The target is a metal-dependent transcriptional regulator from a Chloroflexota bacterium.

Target sequence: MTTMHRTTPPDATITPTLEDYLLAIDSLQSEHQDVIGARMAERLQVTPASVSQTVDRMVKQGLIVVSDDHHIALTDEGRAAADSICRRHRLTERFLADVLELDWAQAHTEAHRLEHAMSDLVQERLSKFMDDPETCPHGAPIPGNFPDGGDDGWRLLADTSTGERLVIRRISEMVEGDPELLHYCADKNLRPGVVVTVREIGPDRVFILDVDGDPVAVSSRLSAHVFCEAIAA

Starting minibinder sequence: DESIRLFIGIVRIAMRVQDARIARVRRELREHARSHPGSPKRRRRLIRKLYKYRYIRRKLDGFLRELQEELQ

Folding the sequences together gives this model.
Amino acid sequence: MTTMHRTTPPDATITPTLEDYLLAIDSLQSEHQDVIGARMAERLQVTPASVSQTVDRMVKQGLIVVSDDHHIALTDEGRAAADSICRRHRLTERFLADVLELDWAQAHTEAHRLEHAMSDLVQERLSKFMDDPETCPHGAPIPGNFPDGGDDGWRLLADTSTGERLVIRRISEMVEGDPELLHYCADKNLRPGVVVTVREIGPDRVFILDVDGDPVAVSSRLSAHVFCEAIAA
Amino acid sequence: DESIRLFIGIVRIAMRVQDARIARVRRELREHARSHPGSPKRRRRLIRKLYKYRYIRRKLDGFLRELQEELQ
Repeated sequence: MTTMHRTTPPDATITPTLEDYLLAIDSLQSEHQDVIGARMAERLQVTPASVSQTVDRMVKQGLIVVSDDHHIALTDEGRAAADSICRRHRLTERFLADVLELDWAQAHTEAHRLEHAMSDLVQERLSKFMDDPETCPHGAPIPGNFPDGGDDGWRLLADTSTGERLVIRRISEMVEGDPELLHYCADKNLRPGVVVTVREIGPDRVFILDVDGDPVAVSSRLSAHVFCEAIAA
Repeated sequence: DESIRLFIGIVRIAMRVQDARIARVRRELREHARSHPGSPKRRRRLIRKLYKYRYIRRKLDGFLRELQEELQ
């Protein structure tokens, strides 16, 4: 029996389907959305009946709890399992984008095909190969590499004001799953590390940003999926 | 073992991609030197790409070796 360190979940029966549910729960939480069956069904593109059956199984396995108002929360074991699959997903995205230069939509799709087959050994070697990257190409923290509290200062663009100077830190996974929005972000240079200024907030809370001297419109919906951090004066 | 074998295949594909990129940049450098010898900005950009691809290629070879050792 090997003595190598492992980040696998405590229950060896965590299936690819359960891993997809754990990713969806983590994504909804990070986007500050209600983690309820309807949102899960939308995110995973499955029926409410399928969600109900899988959620019941996850409760029995000790991965989640469901409150009286039907909100889903991860247990400590569920959080560990979610971090394990998130880590595999985000390391794979980084590799596919940086080494194979897949575009963001391609890297996202291919990472979902590969993440379930990745052992603890391979993920650790992949991380080492890339010099332990802290974030995915879209700025999402890679569990195990990202420093605790490193995102404490991150705010949604939607919550900022005219005149603020900001650095983009993360584009949410919801945008990654929308090719039109993803293409718009790439085309307008809305990516992690880019410095922007909030030039104007117009009707219906449409943001006009200054991005490298160019005005860029960001809808109210998109502004709720862009994480940024204020730049110290 | 199945995970390791899968990723050996992926790393080999990535190595072939880097080899093709290196060959392409070398061709572009030769063509640029003939056509636009006074355009140092593009030449510097091509040289940076070449070093990047060669570095990645070397690291992929090391990664491949590590994965192969784990199968033994």

All structures here are computer models, so every effect on binding is a prediction, not a measurement.

## Mutant 1: V25->T

Q: What happens with V25->T in the binder's first helix?

A: Predicted binding is about the same. Neither valine nor the similarly shaped threonine makes a lasting contact with the target. The parent sequence, meaning the best design so far, remains the starting one.

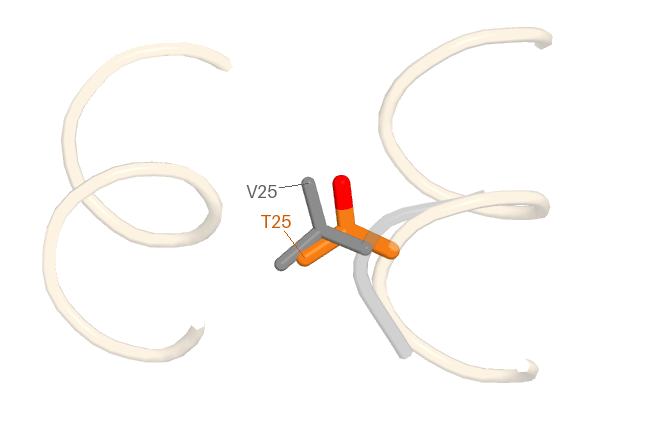
V25->T has no target residue near enough to draw; close-ups show the old side chain in gray, the new in orange and target residues in blue. The close-ups each come from a single predicted structure, whose polar contacts are dashed; the description keeps to bonds found in a majority of the models.

## Mutant 2: Q18->T

Q: How does Q18->T, in the same helix, compare?

A: It ranks level with the parent sequence, which stays. Glutamine hydrogen-bonds to the backbone of target V99, and the shorter threonine does not. Elsewhere, binder S3 gains contact with target M118, and binder E66 switches its salt bridge from target R125 to K128. The V99 bond appears dispensable.

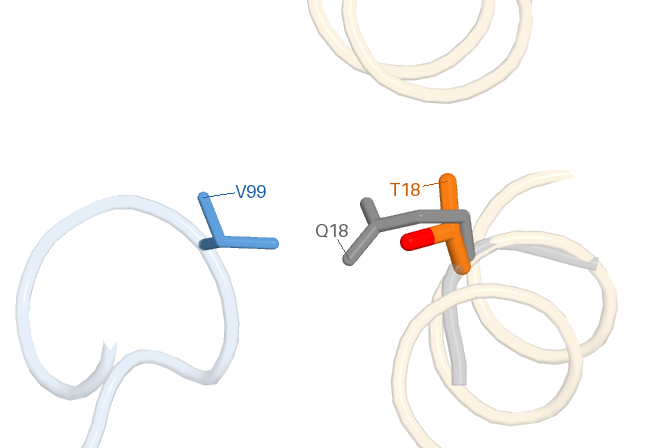
Q18->T beside target V99.

## Mutant 3: S3->E and E66->M

Q: What about S3->E in the first helix with E66->M in the second?

A: Predicted binding is far weaker, and both are dropped. Serine hydrogen-bonds to target S119 and to the backbone at A117 and S119. Glutamate keeps the S119 bonds but loses the A117 one. The uncharged M66 touches target R125 but cannot keep the salt bridge. Binder I4 also leaves target L121, and binder R21 loses its bond to the target's V99 backbone. Either substitution could be responsible.

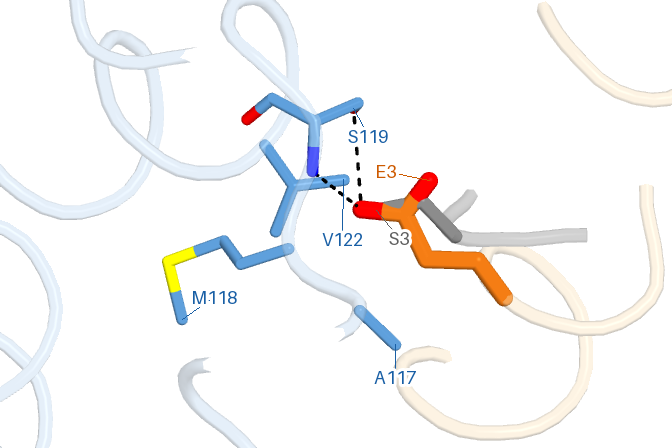
S3->E with target A117, M118, S119 and V122.

## Mutant 4: E2->A and E70->D

Q: What follows from E2->A and E70->D, at opposite ends of the binder chain?

A: The pair is expected to enhance affinity and enters the parent sequence. Position 2 has no stable target contact before or after. The shorter D70 retains both the contact with target L121 and the salt bridge to R125. Binder E66 now lies against R125 and pairs with target K128 instead, while binder S3 gains target M118 and binder I4 loses L121. These shifts do not clearly explain the gain, and neither substitution can take sole credit.

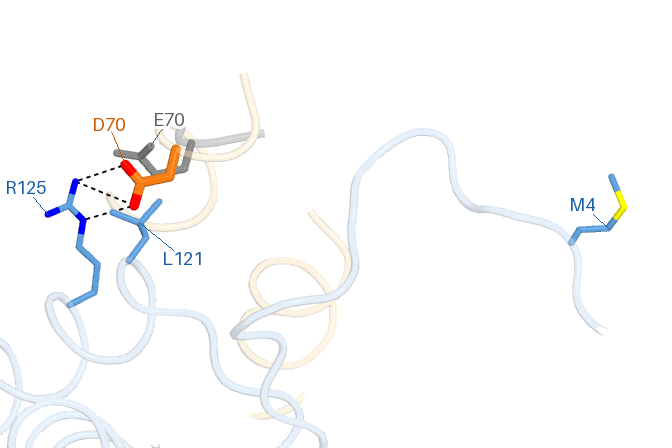
E70->D with target M4, L121 and R125.

## Mutant 5: R21->F

Q: How does R21->F in the first helix fare?

A: It ranks better and is carried forward. Arginine forms a salt bridge with target E101 and a hydrogen bond to the V99 backbone. Phenylalanine gives up both but still rests against E101. Binder Y53 now hydrogen-bonds to E101, and binder I56 replaces L60 against V99. The ring may let the second helix settle more favorably here.

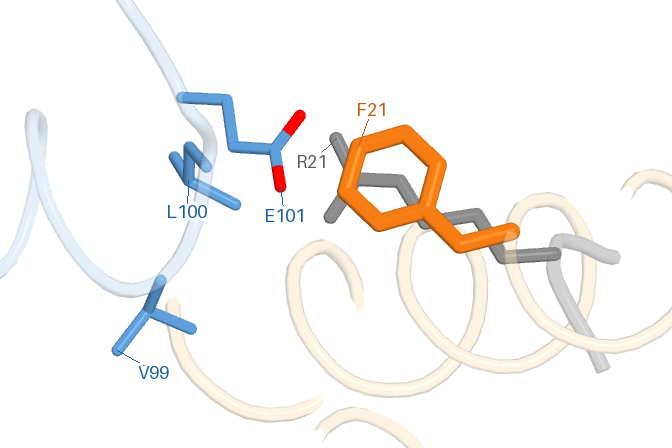
R21->F with target V99, L100 and E101.

## Mutant 6: F7->M

Q: What does F7->M do in the first helix?

A: The predicted effect is neutral, and F7 stays. The ring contacts target M118 and V122. Methionine keeps only V122, which binder I4 now also touches. Another sizable nonpolar side chain seems to suffice.

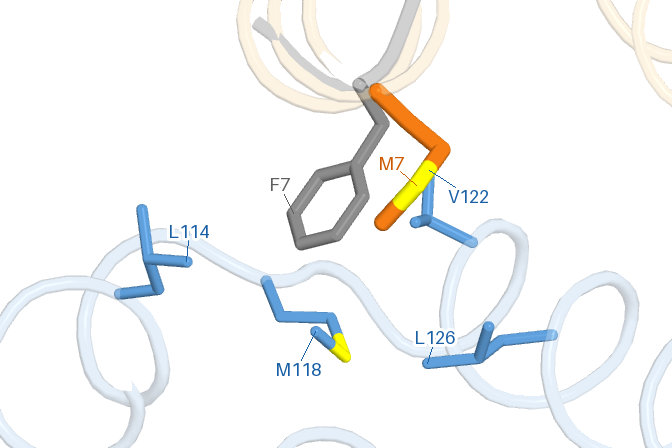
F7->M with target L114, M118, V122 and L126.

## Mutant 7: S3->M

Q: And S3->M, near the binder's N-terminus?

A: This is expected to reduce affinity and is not kept. Methionine leans on target A117, but serine's hydrogen bonds to A117 and S119 vanish, along with the M118 contact. As a lone substitution, it suggests that a small hydroxyl suits this target turn better than a long nonpolar chain.

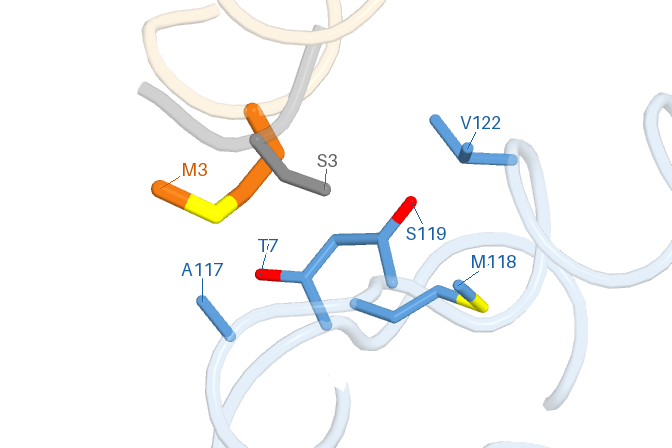
S3->M with target T7, A117, M118, S119 and V122.

## Mutant 8: I13->L and R54->Q

Q: Where do I13->L and R54->Q, one in each helix, leave the design?

A: Predicted binding is essentially unchanged, as is the parent sequence. Neither position engages the target before or after, which may be why even removing a charge matters little.

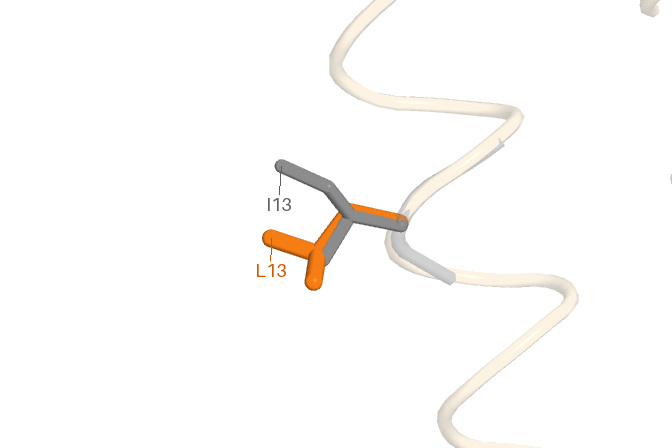
I13->L, with no target residue near enough to draw.

## Mutant 9: S3->Q and A14->S

Q: What comes of S3->Q with A14->S, both in the first helix?

A: The mutant ranks worse and is set aside. Glutamine bonds to the backbone of target S119 but loses serine's bonds to the S119 side chain and A117 backbone. Position 14 only grazes target F95, V99 and L100 either way. Binder L60 gains F95, while binder E66 loses its bridge to target K128. Position 3 is the likelier cause, though it is not isolated.

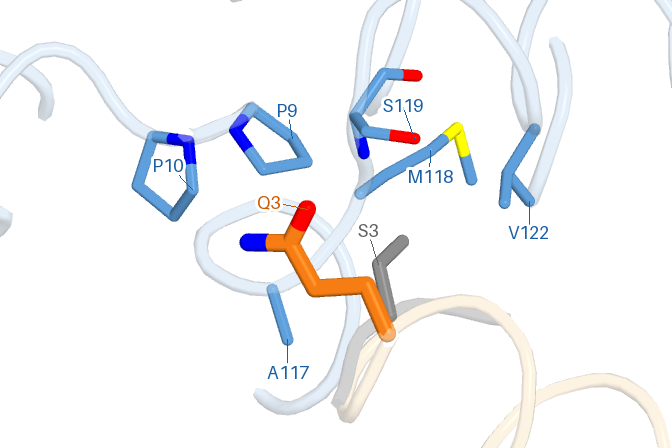
S3->Q with target P9, P10, A117, M118, S119 and V122.

## Mutant 10: K59->E and D70->F

Q: How do K59->E and D70->F in the second helix perform?

A: The predicted effect is negative, so neither is retained. Lysine forms a salt bridge with target D131 and a hydrogen bond to the F129 backbone. Glutamate loses both, keeping only its contact with F129. F70 lies against target L121 and R125 without aspartate's salt bridge. Nonpolar contacts shift elsewhere, but the lost charge pairs are the more plausible explanation.

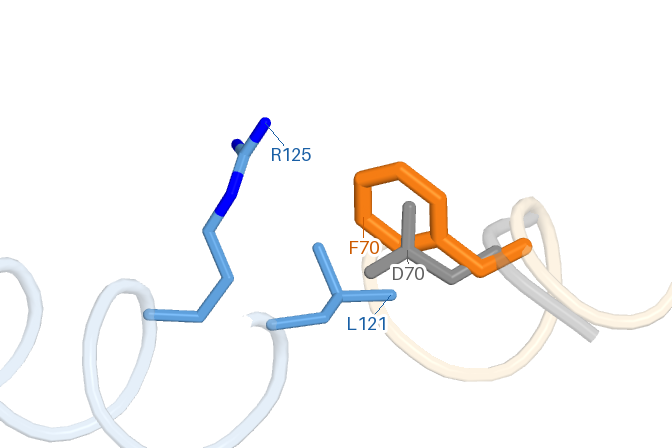
D70->F with target L121 and R125.

## Mutant 11: S3->I and L67->I

Q: What if S3->I is combined with L67->I, late in the second helix?

A: The mutant ranks far worse and is discarded. I3 touches target A117 but has none of serine's hydrogen bonds. I67 loses leucine's contact with target R125, and binder E66 moves its salt bridge from target K128 to R125. Both substitutions may contribute.

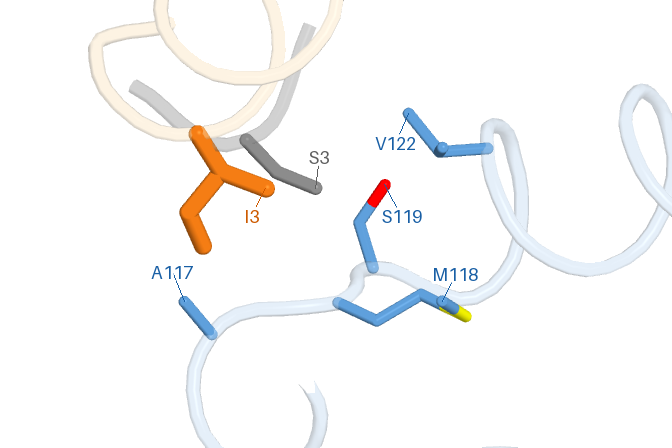
S3->I with target A117, M118, S119 and V122.

## Mutant 12: I10->L

Q: What is the effect of I10->L in the first helix?

A: Predicted affinity holds steady, and I10 remains. Isoleucine contacts target F95 and L114, whereas leucine keeps only F95. Binder A14 and L60 also come up against F95, perhaps compensating on this nonpolar patch.

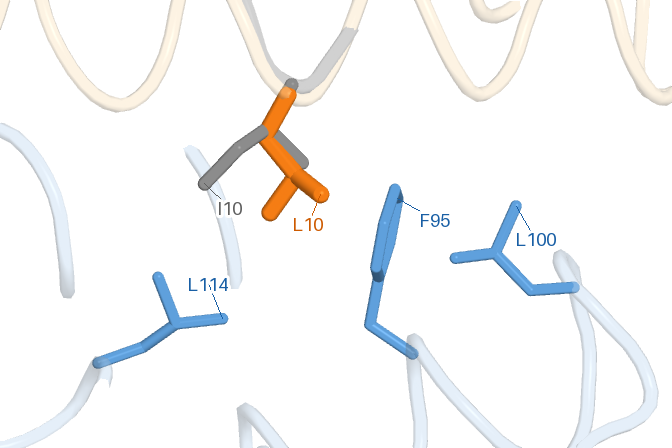
I10->L with target F95, L100 and L114.

## Mutant 13: Q18->V

Q: How does Q18->V in the first helix rank?

A: About level with the parent sequence, which keeps Q18. Valine only brushes target V99 and cannot make glutamine's hydrogen bond to its backbone. As with threonine, losing that bond seems to cost little.

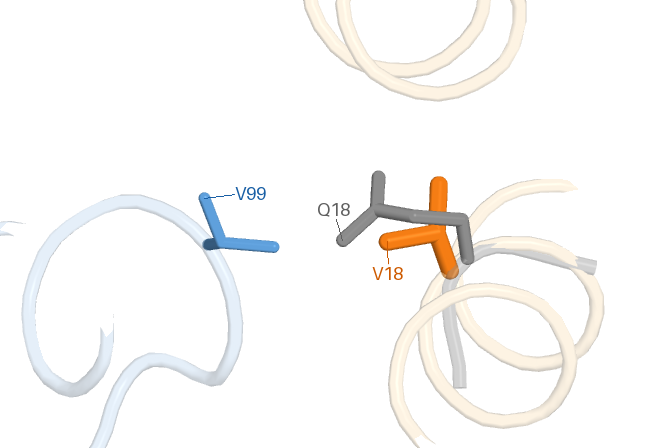
Q18->V beside target V99.

## Mutant 14: I13->L

Q: What does I13->L do alone?

A: The predicted effect is negligible, and it is not adopted. Neither isomer holds a contact with the target, in line with the earlier double mutant.

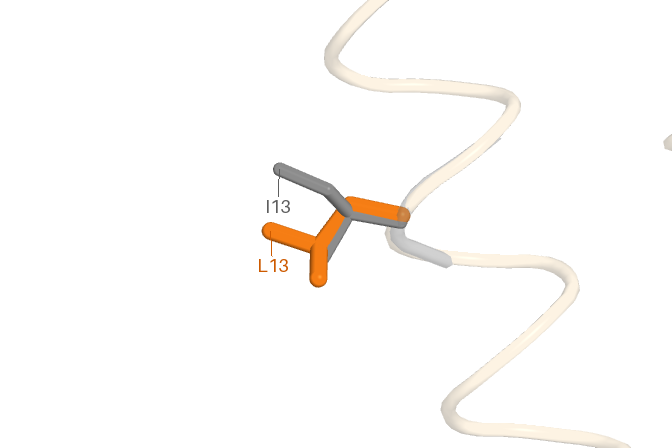
I13->L, with no target residue close enough to show.

## Mutant 15: I4->Q and D70->K

Q: What results from I4->Q in the first helix and D70->K in the second?

A: Predicted binding is weaker, so the parent sequence stands. I4 only skims target L121 and V122, while Q4 makes fuller contact with L121. K70 still touches L121 but loses the salt bridge to target R125. A positive charge beside that arginine is probably unfavorable, though Q4 may share the cost.

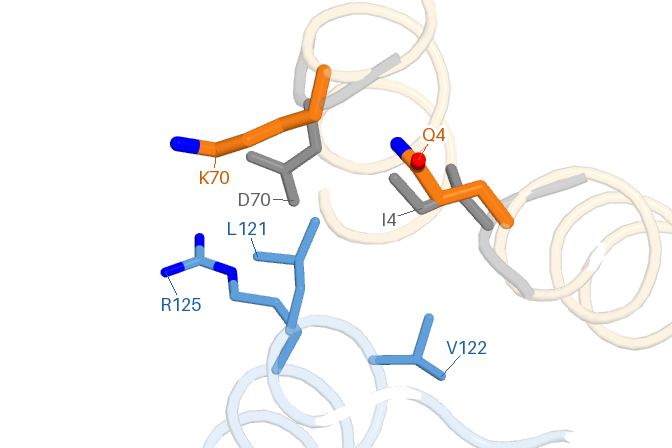
D70->K and I4->Q with target L121, V122 and R125.

## Mutant 16: E28->Q

Q: How does E28->Q, further along the first helix, compare?

A: It ranks about the same and is not taken up. Neither the acid nor the amide has a persistent partner on the target, so this charge seems unimportant.

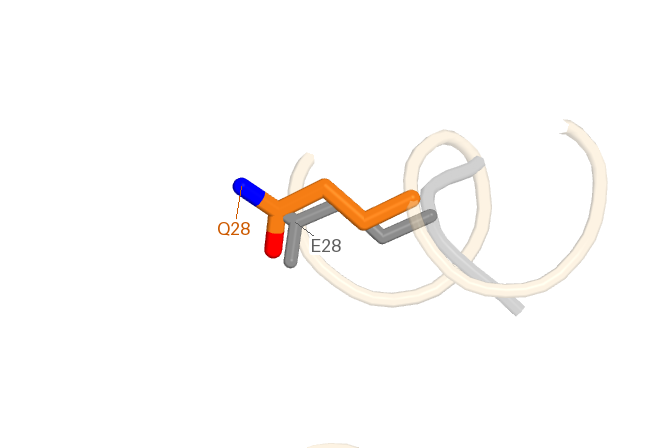
E28->Q, with no target residue within drawing range.

## Mutant 17: V17->L and K59->Y

Q: What about V17->L in the first helix with K59->Y in the second?

A: The predicted effect is strongly negative, and both are dropped. L17 contacts target L100, as valine does. Y59 stays against target F129 but loses the backbone hydrogen bond and the D131 salt bridge. New contacts from binder I4 and L60 to target L121 and V99 do not make up the difference. Losing lysine's polar bonds is a likely cause, although the larger L17 could contribute.

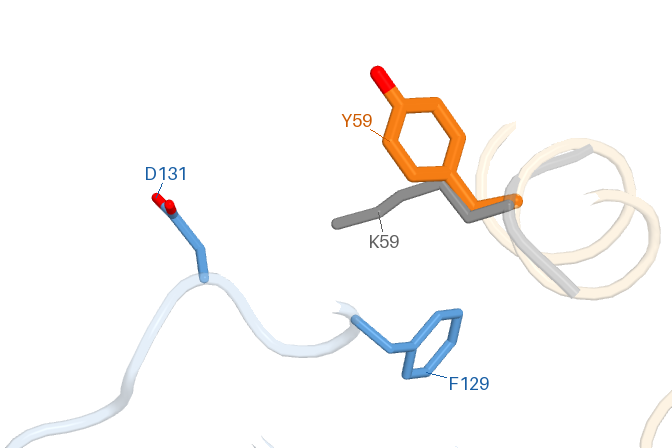
K59->Y with target F129 and D131.

## Mutant 18: K59->R

Q: What happens with K59->R in the second helix?

A: Predicted binding is comparable, and K59 stays. Arginine preserves lysine's interactions with target F129 and D131 and adds a hydrogen bond to the K128 backbone, while binder E66 loses its bridge to K128. Alongside the glutamate and tyrosine mutants, this suggests that positive charge matters here.

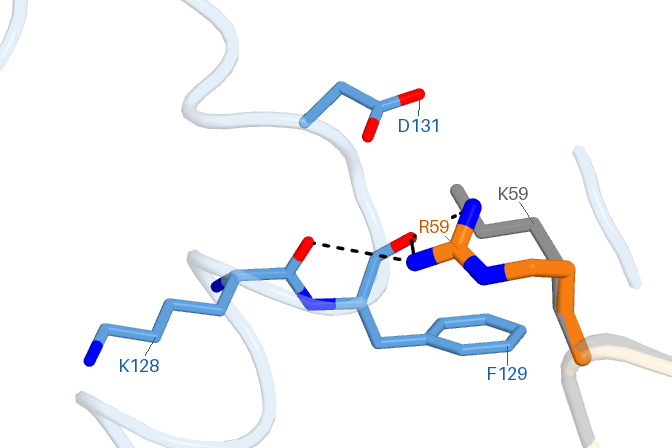
K59->R with target K128, F129 and D131.

## What the target wants

The best design carries E2->A, R21->F and E70->D. It ranks better than the start, and its interface is predicted with confidence.

Final sequence: DASIRLFIGIVRIAMRVQDAFIARVRRELREHARSHPGSPKRRRRLIRKLYKYRYIRRKLDGFLRELQEDLQ

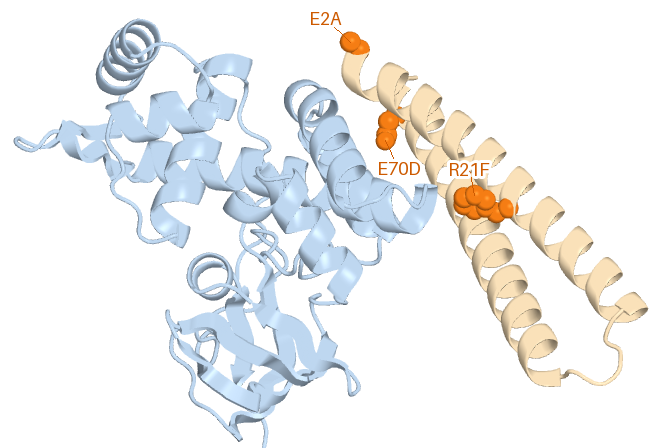
The final complex, with the target in pale blue, the binder in pale orange and the substituted side chains as orange spheres.

The predictions favor a nonpolar center. Binder F7, I10, V17, I56, L60 and F63 cover target F95, V99, L100, L114, M118, V122, L126 and F129, with methionine tolerated at 7 and leucine at 10. At target E101, they prefer binder F21 to arginine, with binder Y53 supplying a hydrogen bond and K52 a salt bridge.

Around that center, they favor serine at binder position 3, bonded to target A117 and S119, and lysine or arginine at 59, facing target F129 and D131. Acids at binder 66 and 70 pair with target K128 and R125, with binder L67 also against R125. Binder positions 13, 18, 25, 28 and 54 tolerate the substitutions tried.

The models argue against larger side chains at 3, removing the positive charge at 59, and removing the acids at 66 or 70. Only the first of these is supported by a single substitution; the others are inferred from double mutants.